# Side-chain swaps in an antibody Fv directed at an ArsR family regulator

An arginine in a short loop, flanked by small hydrophobic residues and close to several acidic ones, marks the site considered here on the ArsR family transcriptional regulator of *Haloferax sulfurifontis*. The binder is an antibody Fv. All structures and binding changes described are computational predictions, not experimental observations.

Target sequence: MAMDLEYDGGGSSENALEKLLTPVSKVSILRALLDARVPMNPTDICETAGLSKNAWYDNAEDLIDLGAVKKVGDAGNSPIYMANRENELVRALERVYDIAAARDRDDPADKAMLDVPDELLSDDG

Starting Fv: VH: QVQLQESGPGLVKPSETLSLTCTVSGYSISSGSIWGWIRQPPGKGLEWIGSIYSFGYADYNPSLKTRVTISVDTSKNQFSLKLSSVTAADTAVYYCARDGYRILKGSGRTLLELDIWGQGTMVTVSS VL: QSALTQPPSASGSPGQSVTISCTGTSSDFGRYNDVSWYQQHPGKAPKLMIYEVSKRPSGVPDRFSGSKSGNTASLTVSGLQAEDEADYYCSSTPKGPDLVFGGGTKLTVL

Predicted structure:
């Protein structure tokens, strides 16, 4: 369901946290950039996040305007972005992701399901 | 074979700027990778100073960030270190190194490891 | 500052196995549980021996092995040889681009 940007009914504008985390594509983009720890172009971001190119373009301006994502250069003709770890909200979200990842690794059910040798999970191509 | 070689003055006066260059042969810096500087005071351990991507973005050790600049010159296949306002505590062997990072499928995480090192150059800070 | 703790020294006789530990907090290792190990002979540059906790670069003998359990990483050198006498450093990337080294362990072959 597409978000209607004309919404402003009775309430104030959405707060920075809500704008940062909605739609869920923004969460996926931020997680991808935080997990990679290196700058990425939009193609790599989308592939890592499991998103279409349109999802990046629909969401990138808000993430940049909020200071969560920053452009750090160009590799050839491609702009390169990373998570802005100088942003206190980004640092807090990174901590949330770290805690969630640690819980997933310690879940006995997930361990049983993911007991696959690393060489089978490291297919790069 | 990929080789890294540090060059620069071995003696620097206190309060001045330490300046080193790493020349890369057998691999083009513009092809990618991350390029790092590490130092080791005599008889002590390794300390990461900072690293730079081929497109010019650098990350620095927070303890040195206010005094350090790393730059890359892809046309000369070199990257450089400047460390300002040096004191005797900056006396060390300085190494350049290549970071052979890669992004792991499925997790998006980056593995950072220094797979190729220069031979090191001793820099002494003394009057 | 984050720091990884290694014993300052370790020793073994030729042919034996020696294990060097590298201990930190969860935040010292970060969520990826990555560890690398470097060997440094006197007067020489460090050499990467182990990456991704347990993997060996090409040219590193399989008598060098790595593991990690909880917040302790280990380098094991089996079949000790005189040439293994060196300093050994662990490292991690706990957050962002930061690269953190352990204090180093001097391995002596008796």
């Amino acid at each position: 369901m597409a978000m209607d940007l004309e919404y402003d009914g009775g309430g104030s504008s959405e707060n920075a946290l809500e704008k940062l985390l909605t739609p869920v594509s923004k969460v996926s983009i931020l997680r991808a950039l935080l997990d990679a720890r290196v700058p990425m172009n939009p193609t790599d971001i989308c592939e890592t996040a499991g998103l279409s190119k349109n999802a990046w373009y629909d969401n990138a301006e808000d993430l940049i305007d909020l200071g969560a994502v920053k452009k750090v250069g160009d590799a050839g003709n491609s702009p390169i972005y990373m998570a802005n770890r100088e942003n206190e909200l980004v640092r807090a979200l990174e901590r949330v992701y770290d805690i969630a990842a640690a819980r997933d690794r310690d879940d006995p059910a997930d361990k049983a399901m993911l007991d696959v040798p690393d060489e089978l999970l490291s297919d790069d191509g | 074979q990929v080789q890294l070689q540090e060059s620069g003055p071995g003696l620097v006066k206190p309060s001045e700027t330490l300046s080193l260059t790493c020349t890369v042969s057998g691999y083009s810096i513009s092809s990618g990778s991350i390029w790092g500087w590490i130092r080791q005071p005599p008889g002590k351990g390794l300390e990461w100073i900072g690293s730079i991507y081929s497109f010019g973005y650098a990350d620095y050790n927070p303890s040195l960030k206010t005094r350090v600049t790393i730059s890359v010159d892809t046309s000369k296949n070199q990257f450089s270190l400047k460390l300002s306002s040096v004191t005797a505590a900056d006396t060390a062997v300085y190494y350049c190194a290549r970071d052979g990072y890669r992004i792991l499928k499925g997790s998006g995480r980056t593995l950072l490891e220094l797979d190729i090192w220069g031979q090191g150059t001793m820099v002494t800070v003394s009057s | 500052q984050s720091a990884l703790t290694q014993p300052p020294s370790a020793s073994g006789s030729p042919g034996q196995s020696v294990t060097i530990s590298c201990t930190g907090t969860s935040s010292d290792f970060g969520r990826y549980n990555d560890v690398s190990w470097y060997q440094q002979h006197p007067g020489k540059a460090p050499k990467l021996m182990i990456y991704e906790v347990s993997k060996r670069p090409s040219g590193v003998p399989d008598r060098f092995s790595g593991s990690k359990s909880g917040n302790t990483a280990s380098l094991t050198v089996s079949g000790l040889q005189a040439e293994d006498e060196a300093d050994y450093y662990c490292s991690s990337t706990p957050k962002g681009p930061d690269l953190v080294f352990g204090g180093g362990t001097k391995l002596t072959v008796l």

Binder residues carry the prefix HC (heavy chain) or LC (light chain), and unprefixed residues belong to the target. Numbering runs sequentially along each chain and follows no antibody scheme. Each step modifies the current lead, the best design so far.

## Step 1: HC S107N

When HC S107N is applied, binding should weaken, so the swap is dropped. The CDR-H3 serine only grazes D35, and the variant has no reliable pose. So marginal a contact does not explain the loss.

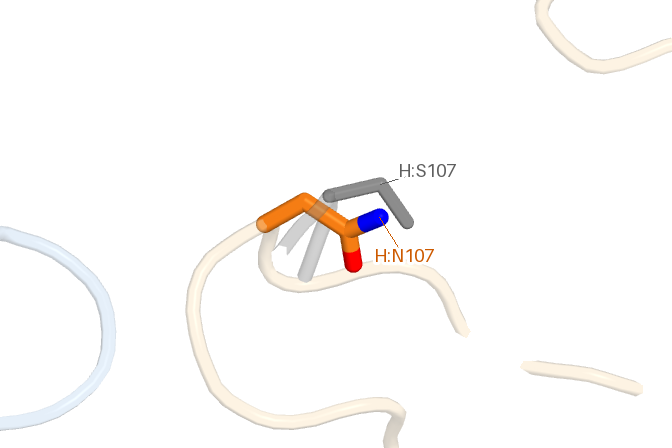
HC S107N on the earlier pose, with the old side chain gray and the new orange; target residues, blue elsewhere, are too distant to appear. Throughout, dashed lines are the polar contacts of just the one model drawn; the text follows the consensus of the predictions, so the two can differ.

## Step 2: HC R109N

HC R109N is predicted to roughly preserve affinity, and the starting design remains the current lead. The CDR-H3 arginine brushes D35 and A36, the asparagine only D35, while LC R31 gains a hydrogen bond to the L34 backbone. The charge at HC 109 apparently contributes little here.

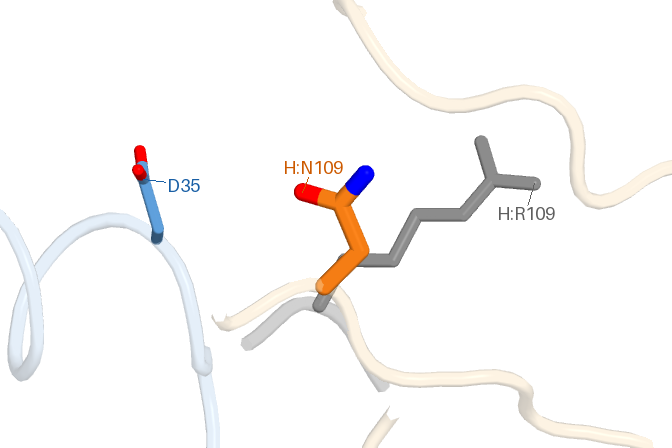
HC R109N beside target D35, with the old binder laid onto the new pose.

## Step 3: HC Y57F, LC R31I and LC N33H

Together these swaps seem to diminish predicted affinity, and none is kept. HC Y57 in CDR-H2 rests against V72 and M82. In CDR-L1, LC R31 forms salt bridges with D35 and D98, whereas LC N33 has no stable partner. The variant cannot be placed confidently; losing those salt bridges is a plausible but unisolated cause.

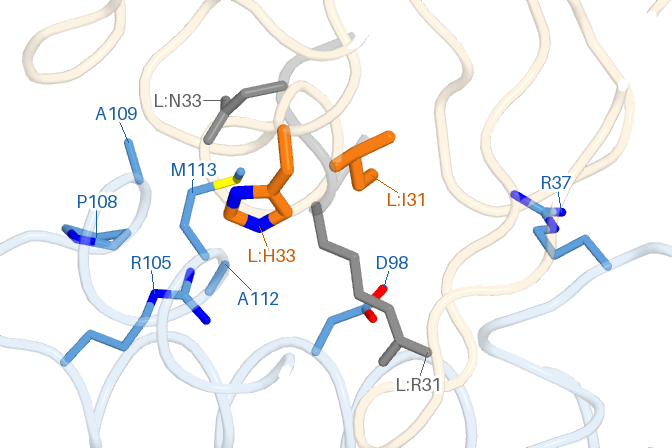
LC R31I and LC N33H, with target residues including R37, D98 and R105.

## Step 4: LC Y32F

With LC Y32F, computed affinity rises, and the variant becomes the current lead. The CDR-L1 ring still lies against D35 and R37 but gives up its hydrogen bond to the D35 backbone. LC R31 now bonds to the L34 backbone, HC F55 reaches V72, and HC T110 leaves V38. The ring appears to be the useful part, and removing its hydroxyl may let neighbours settle better.

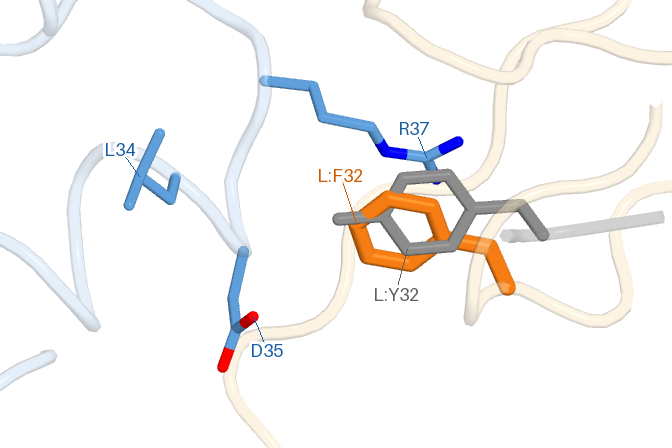
LC Y32F beside target L34, D35 and R37.

## Step 5: HC F55L and LC F32Y

Modelled recognition is poorer in this variant, which is set aside. HC F55 in CDR-H2 covers P39, V72 and I80, but leucine meets only A75 in a shifted pose. The restored tyrosine hydrogen-bonds to D35 and loses its packing against R37. Reduced hydrophobic coverage may matter, although reversing step 4 could suffice.

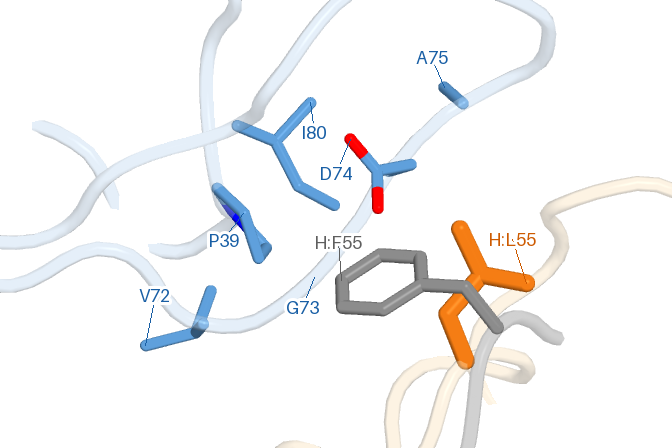
HC F55L near target P39, V72, A75 and I80.

## Step 6: HC Y53G, LC S27T and LC R31W

This variant is expected to lose much affinity and is discarded. HC Y53 in CDR-H2 sits against V38 and P39, LC R31 pairs with D35, E94 and D98, and LC S27 skims M113 and D115. No dependable pose emerges. Glycine removes a packing ring and tryptophan a complementary charge, so either could be costly.

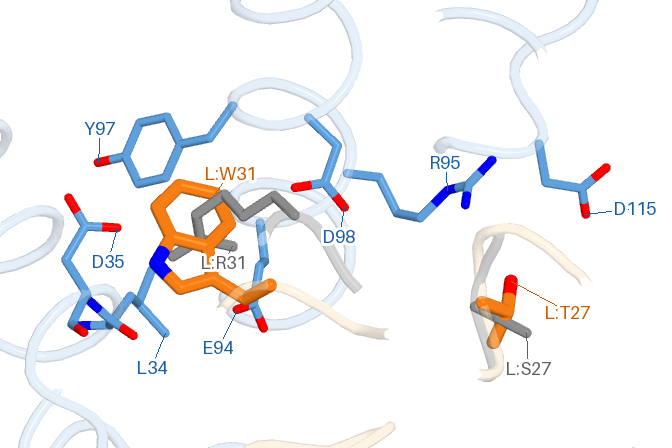
LC R31W and LC S27T on the earlier pose, near target D35, E94, D98 and D115.

## Step 7: LC K95R

With LC K95R, binding should persist about unchanged, and the current lead stands. The CDR-L3 lysine just reaches R85; arginine also approaches R37 and E94 but engages none firmly, consistent with a neutral exchange.

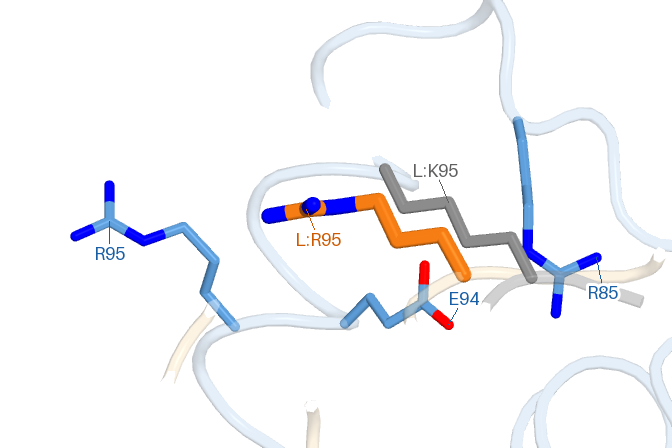
LC K95R near target R85, E94 and R95.

## Step 8: HC Y57D

HC Y57D is predicted to be strongly affinity-lowering and is rejected. The tyrosine hydrogen-bonds to K70 and lies over V72 and M82, while the aspartate variant has no credible pose. Despite the nearby lysine, a short carboxylate probably suits this hydrophobic patch poorly, covering little of it and being costly to strip of water.

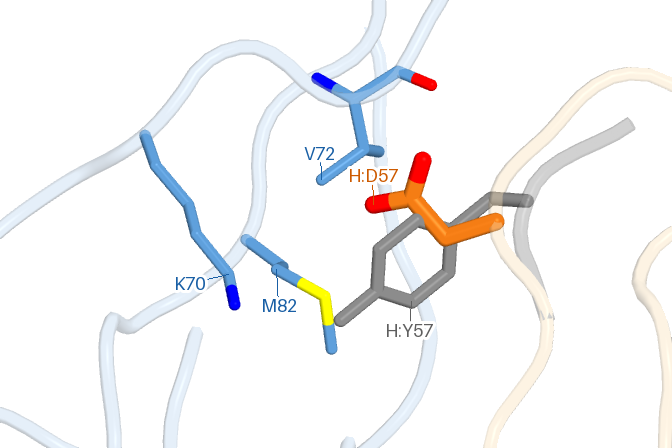
HC Y57D on the earlier pose, with target K70, V72 and M82.

## Step 9: LC S26T and LC F32Y

This pair seems to diminish computed affinity and is not retained. LC S26 in CDR-L1 nestles against M113, L114 and D115 and hydrogen-bonds to their backbone; threonine keeps no lasting contact. The tyrosine adds bonds to the L34 and D35 backbone, yet it is already disfavored by step 4, so the threonine's share is uncertain.

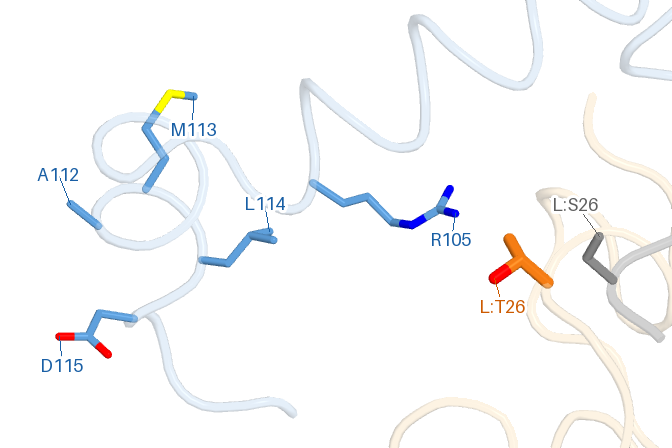
LC S26T near target M113, L114 and D115.

## Step 10: HC I103R, HC L111F and LC K95R

Through these swaps predicted affinity rises, and all three enter the current lead. In CDR-H3, HC 103 trades packing against V38 for a salt bridge with D44 and a hydrogen bond to T48, while HC 111, previously unengaged, grazes R37. LC R95 now lies against R85 and E94 and forms salt bridges with E94 and D98. HC Y53 and HC T110 also gain hydrogen bonds around R37.

Better charge pairing is the likely benefit. LC K95R alone is neutral in step 7, so any contribution it makes seems to depend on its companions.

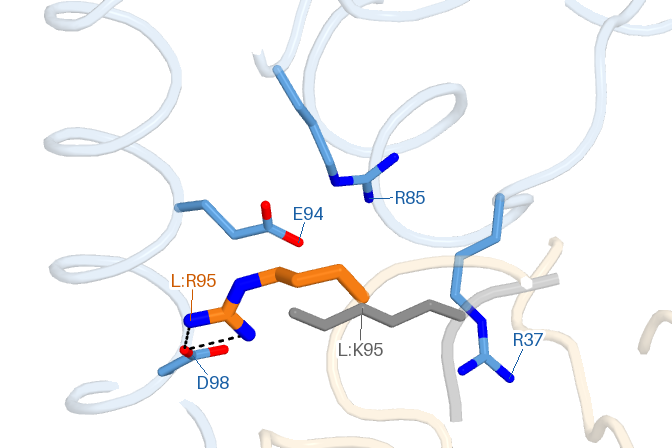
LC K95R among target R37, R85, E94 and D98.

## Step 11: LC F32L

In the LC F32L variant, predicted recognition is poorer, so phenylalanine stays. Leucine keeps the contact with R37 but not D35. The pose shifts, and HC T110 loses contacts along D35 to R37, although CDR-H3 gains others on the target's C-terminal tail. A flat ring may seat the target loop better than a branched chain.

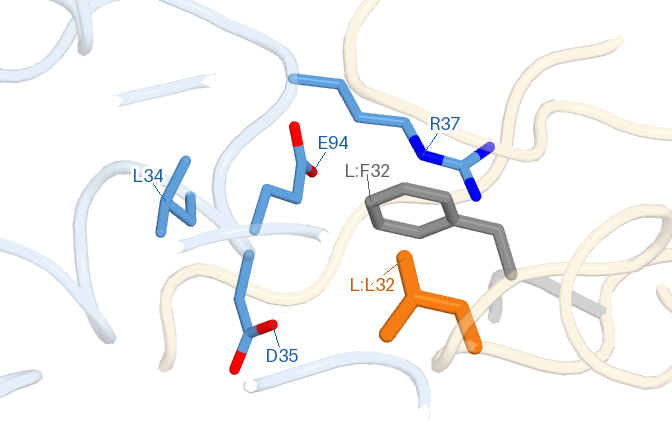
LC F32L with target L34, D35, R37 and E94.

## Step 12: HC Y101F and LC F32D

This variant is expected to lose affinity heavily and is dropped. HC Y101 in CDR-H3 contacts V38, and LC F32 covers D35 and R37; after the swaps, no pose is trustworthy. Aspartate removes the ring and may repel D35, making it the likelier cause, though the effects are not separated.

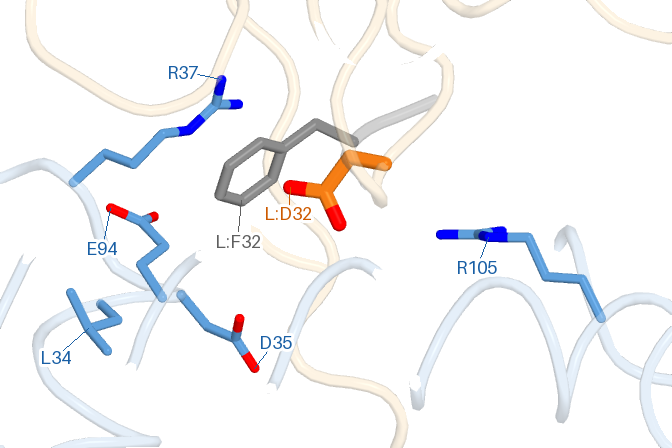
LC F32D on the earlier pose, near target D35, R37 and E94.

## Step 13: HC G100A and HC E113R

When both swaps are applied, binding should strengthen greatly, and both join the current lead. Neither original CDR-H3 residue has a steady target contact. In a shifted pose, HC R113 forms a salt bridge with D123 and HC A100 brushes D124. HC Y53 gains packing against M82 and HC Y57 against K70.

The charge reversal plausibly suits the acidic tail, and alanine may stiffen the loop, but neither swap is tested alone.

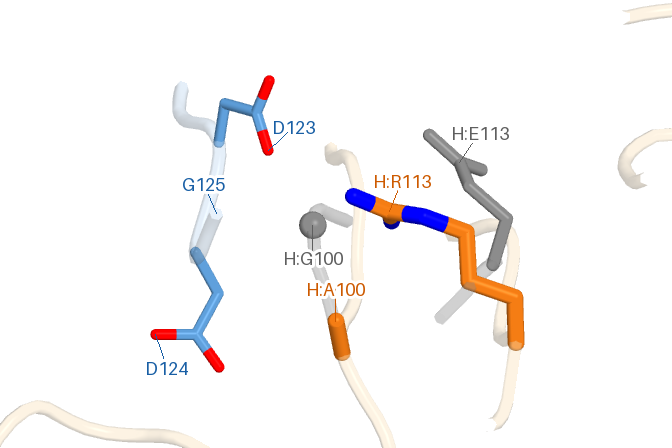
HC E113R and HC G100A beside target D123, D124 and G125.

## Step 14: HC T110S and LC F32Y

This combination is computed to be strongly affinity-lowering and is rejected. HC T110 hydrogen-bonds along D35, A36 and R37, whereas serine holds none of them. The tyrosine keeps the ring contacts and bonds to the L34 backbone, but the pose moves and HC R103 loses M40 and T48. Threonine's methyl group may orient its hydroxyl, although the tyrosine probably shares the cost.

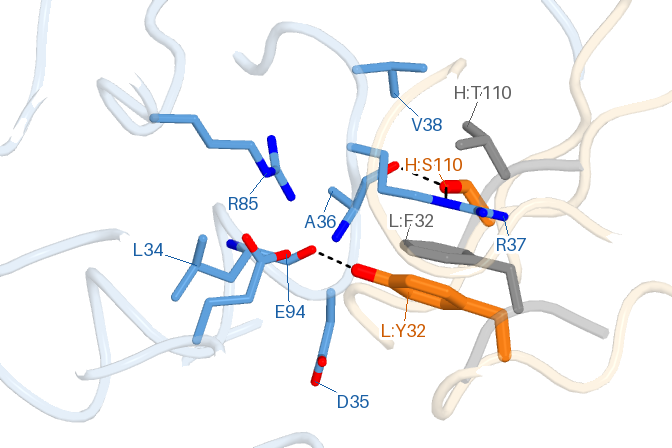
LC F32Y and HC T110S around target L34, D35, A36 and R37.

## Step 15: HC Y101L, HC R103K and HC T110I

These swaps seem to diminish modelled affinity sharply, leaving the current lead unchanged. In an altered pose, leucine retains V38 but loses D124. Lysine preserves the D44 salt bridge without arginine's contacts to M40, T48, L121 and S122. Isoleucine, lacking a hydroxyl, replaces threonine's hydrogen bonds with packing against R37 and V38. Conserving charge or general shape is apparently insufficient in this combination.

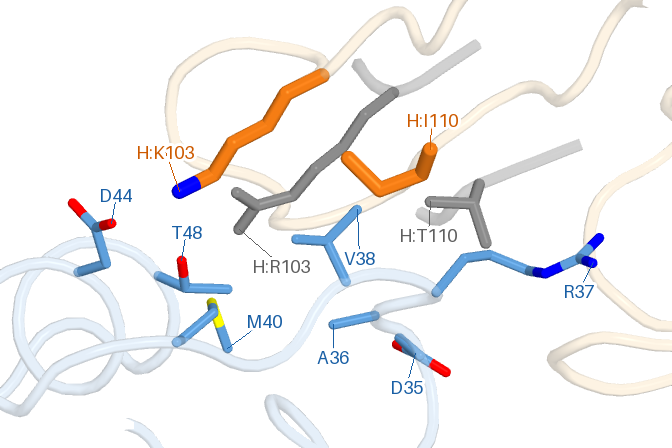
HC R103K and HC T110I with target residues including R37, V38, D44 and T48.

## Step 16: HC K105M and HC G106R

This variant is predicted to lose a great deal of affinity and is not adopted. In CDR-H3, HC K105 lies against E119 and pairs with its backbone, while HC G106 skims T48. No reliable pose remains. Methionine removes a positive charge beside the acidic tail, and replacing glycine may strain the loop; either could contribute.

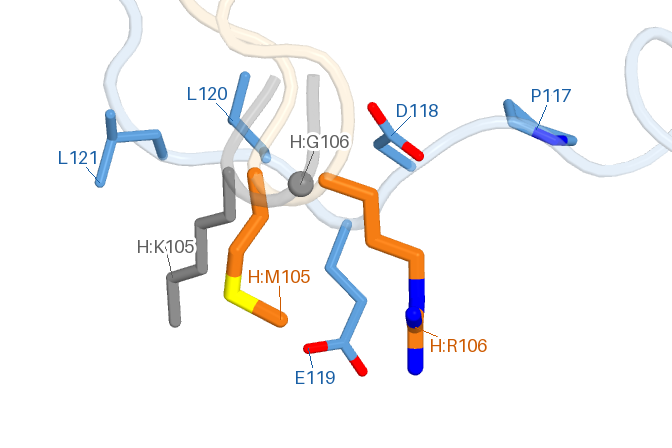
HC K105M and HC G106R on the earlier pose, beside target P117 to L121.

## The resulting design

The best design is that of step 13, predicted to bind far better than the start. It carries HC G100A, HC I103R, HC L111F, HC E113R, LC Y32F and LC K95R.

Final Fv: VH: QVQLQESGPGLVKPSETLSLTCTVSGYSISSGSIWGWIRQPPGKGLEWIGSIYSFGYADYNPSLKTRVTISVDTSKNQFSLKLSSVTAADTAVYYCARDAYRRLKGSGRTFLRLDIWGQGTMVTVSS VL: QSALTQPPSASGSPGQSVTISCTGTSSDFGRFNDVSWYQQHPGKAPKLMIYEVSKRPSGVPDRFSGSKSGNTASLTVSGLQAEDEADYYCSSTPRGPDLVFGGGTKLTVL

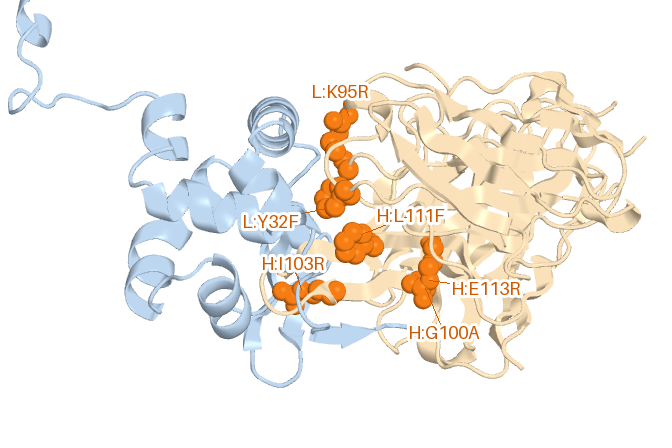
The final complex, with the target pale blue, the binder pale orange and side chains that differ from the start as orange spheres.

## What the target asks of a binder

Around D35 to R37, the predictions favor hydrogen bonding from threonine at HC 110 and a phenylalanine ring at LC 32, with LC D34 countering the charge of R37. Over the hydrophobic surface of V38, P39, V72 and M82, they favor aromatic residues at HC 53, HC 55, HC 57 and HC 101.

The acidic surroundings are best matched by positive side chains: arginines at LC 31 and LC 95 for the cluster of D35, E94 and D98, at HC 103 for D44 and at HC 113 for D123, with lysine at HC 105 beside E119.

Many of these preferences rest on combined swaps. Single swaps argue directly against aspartate at HC 57, asparagine at HC 107, and leucine or tyrosine at LC 32. More broadly, the predictions discourage shrinking the aromatic contacts, disturbing HC T110, or removing positive charges that engage the target's acidic residues.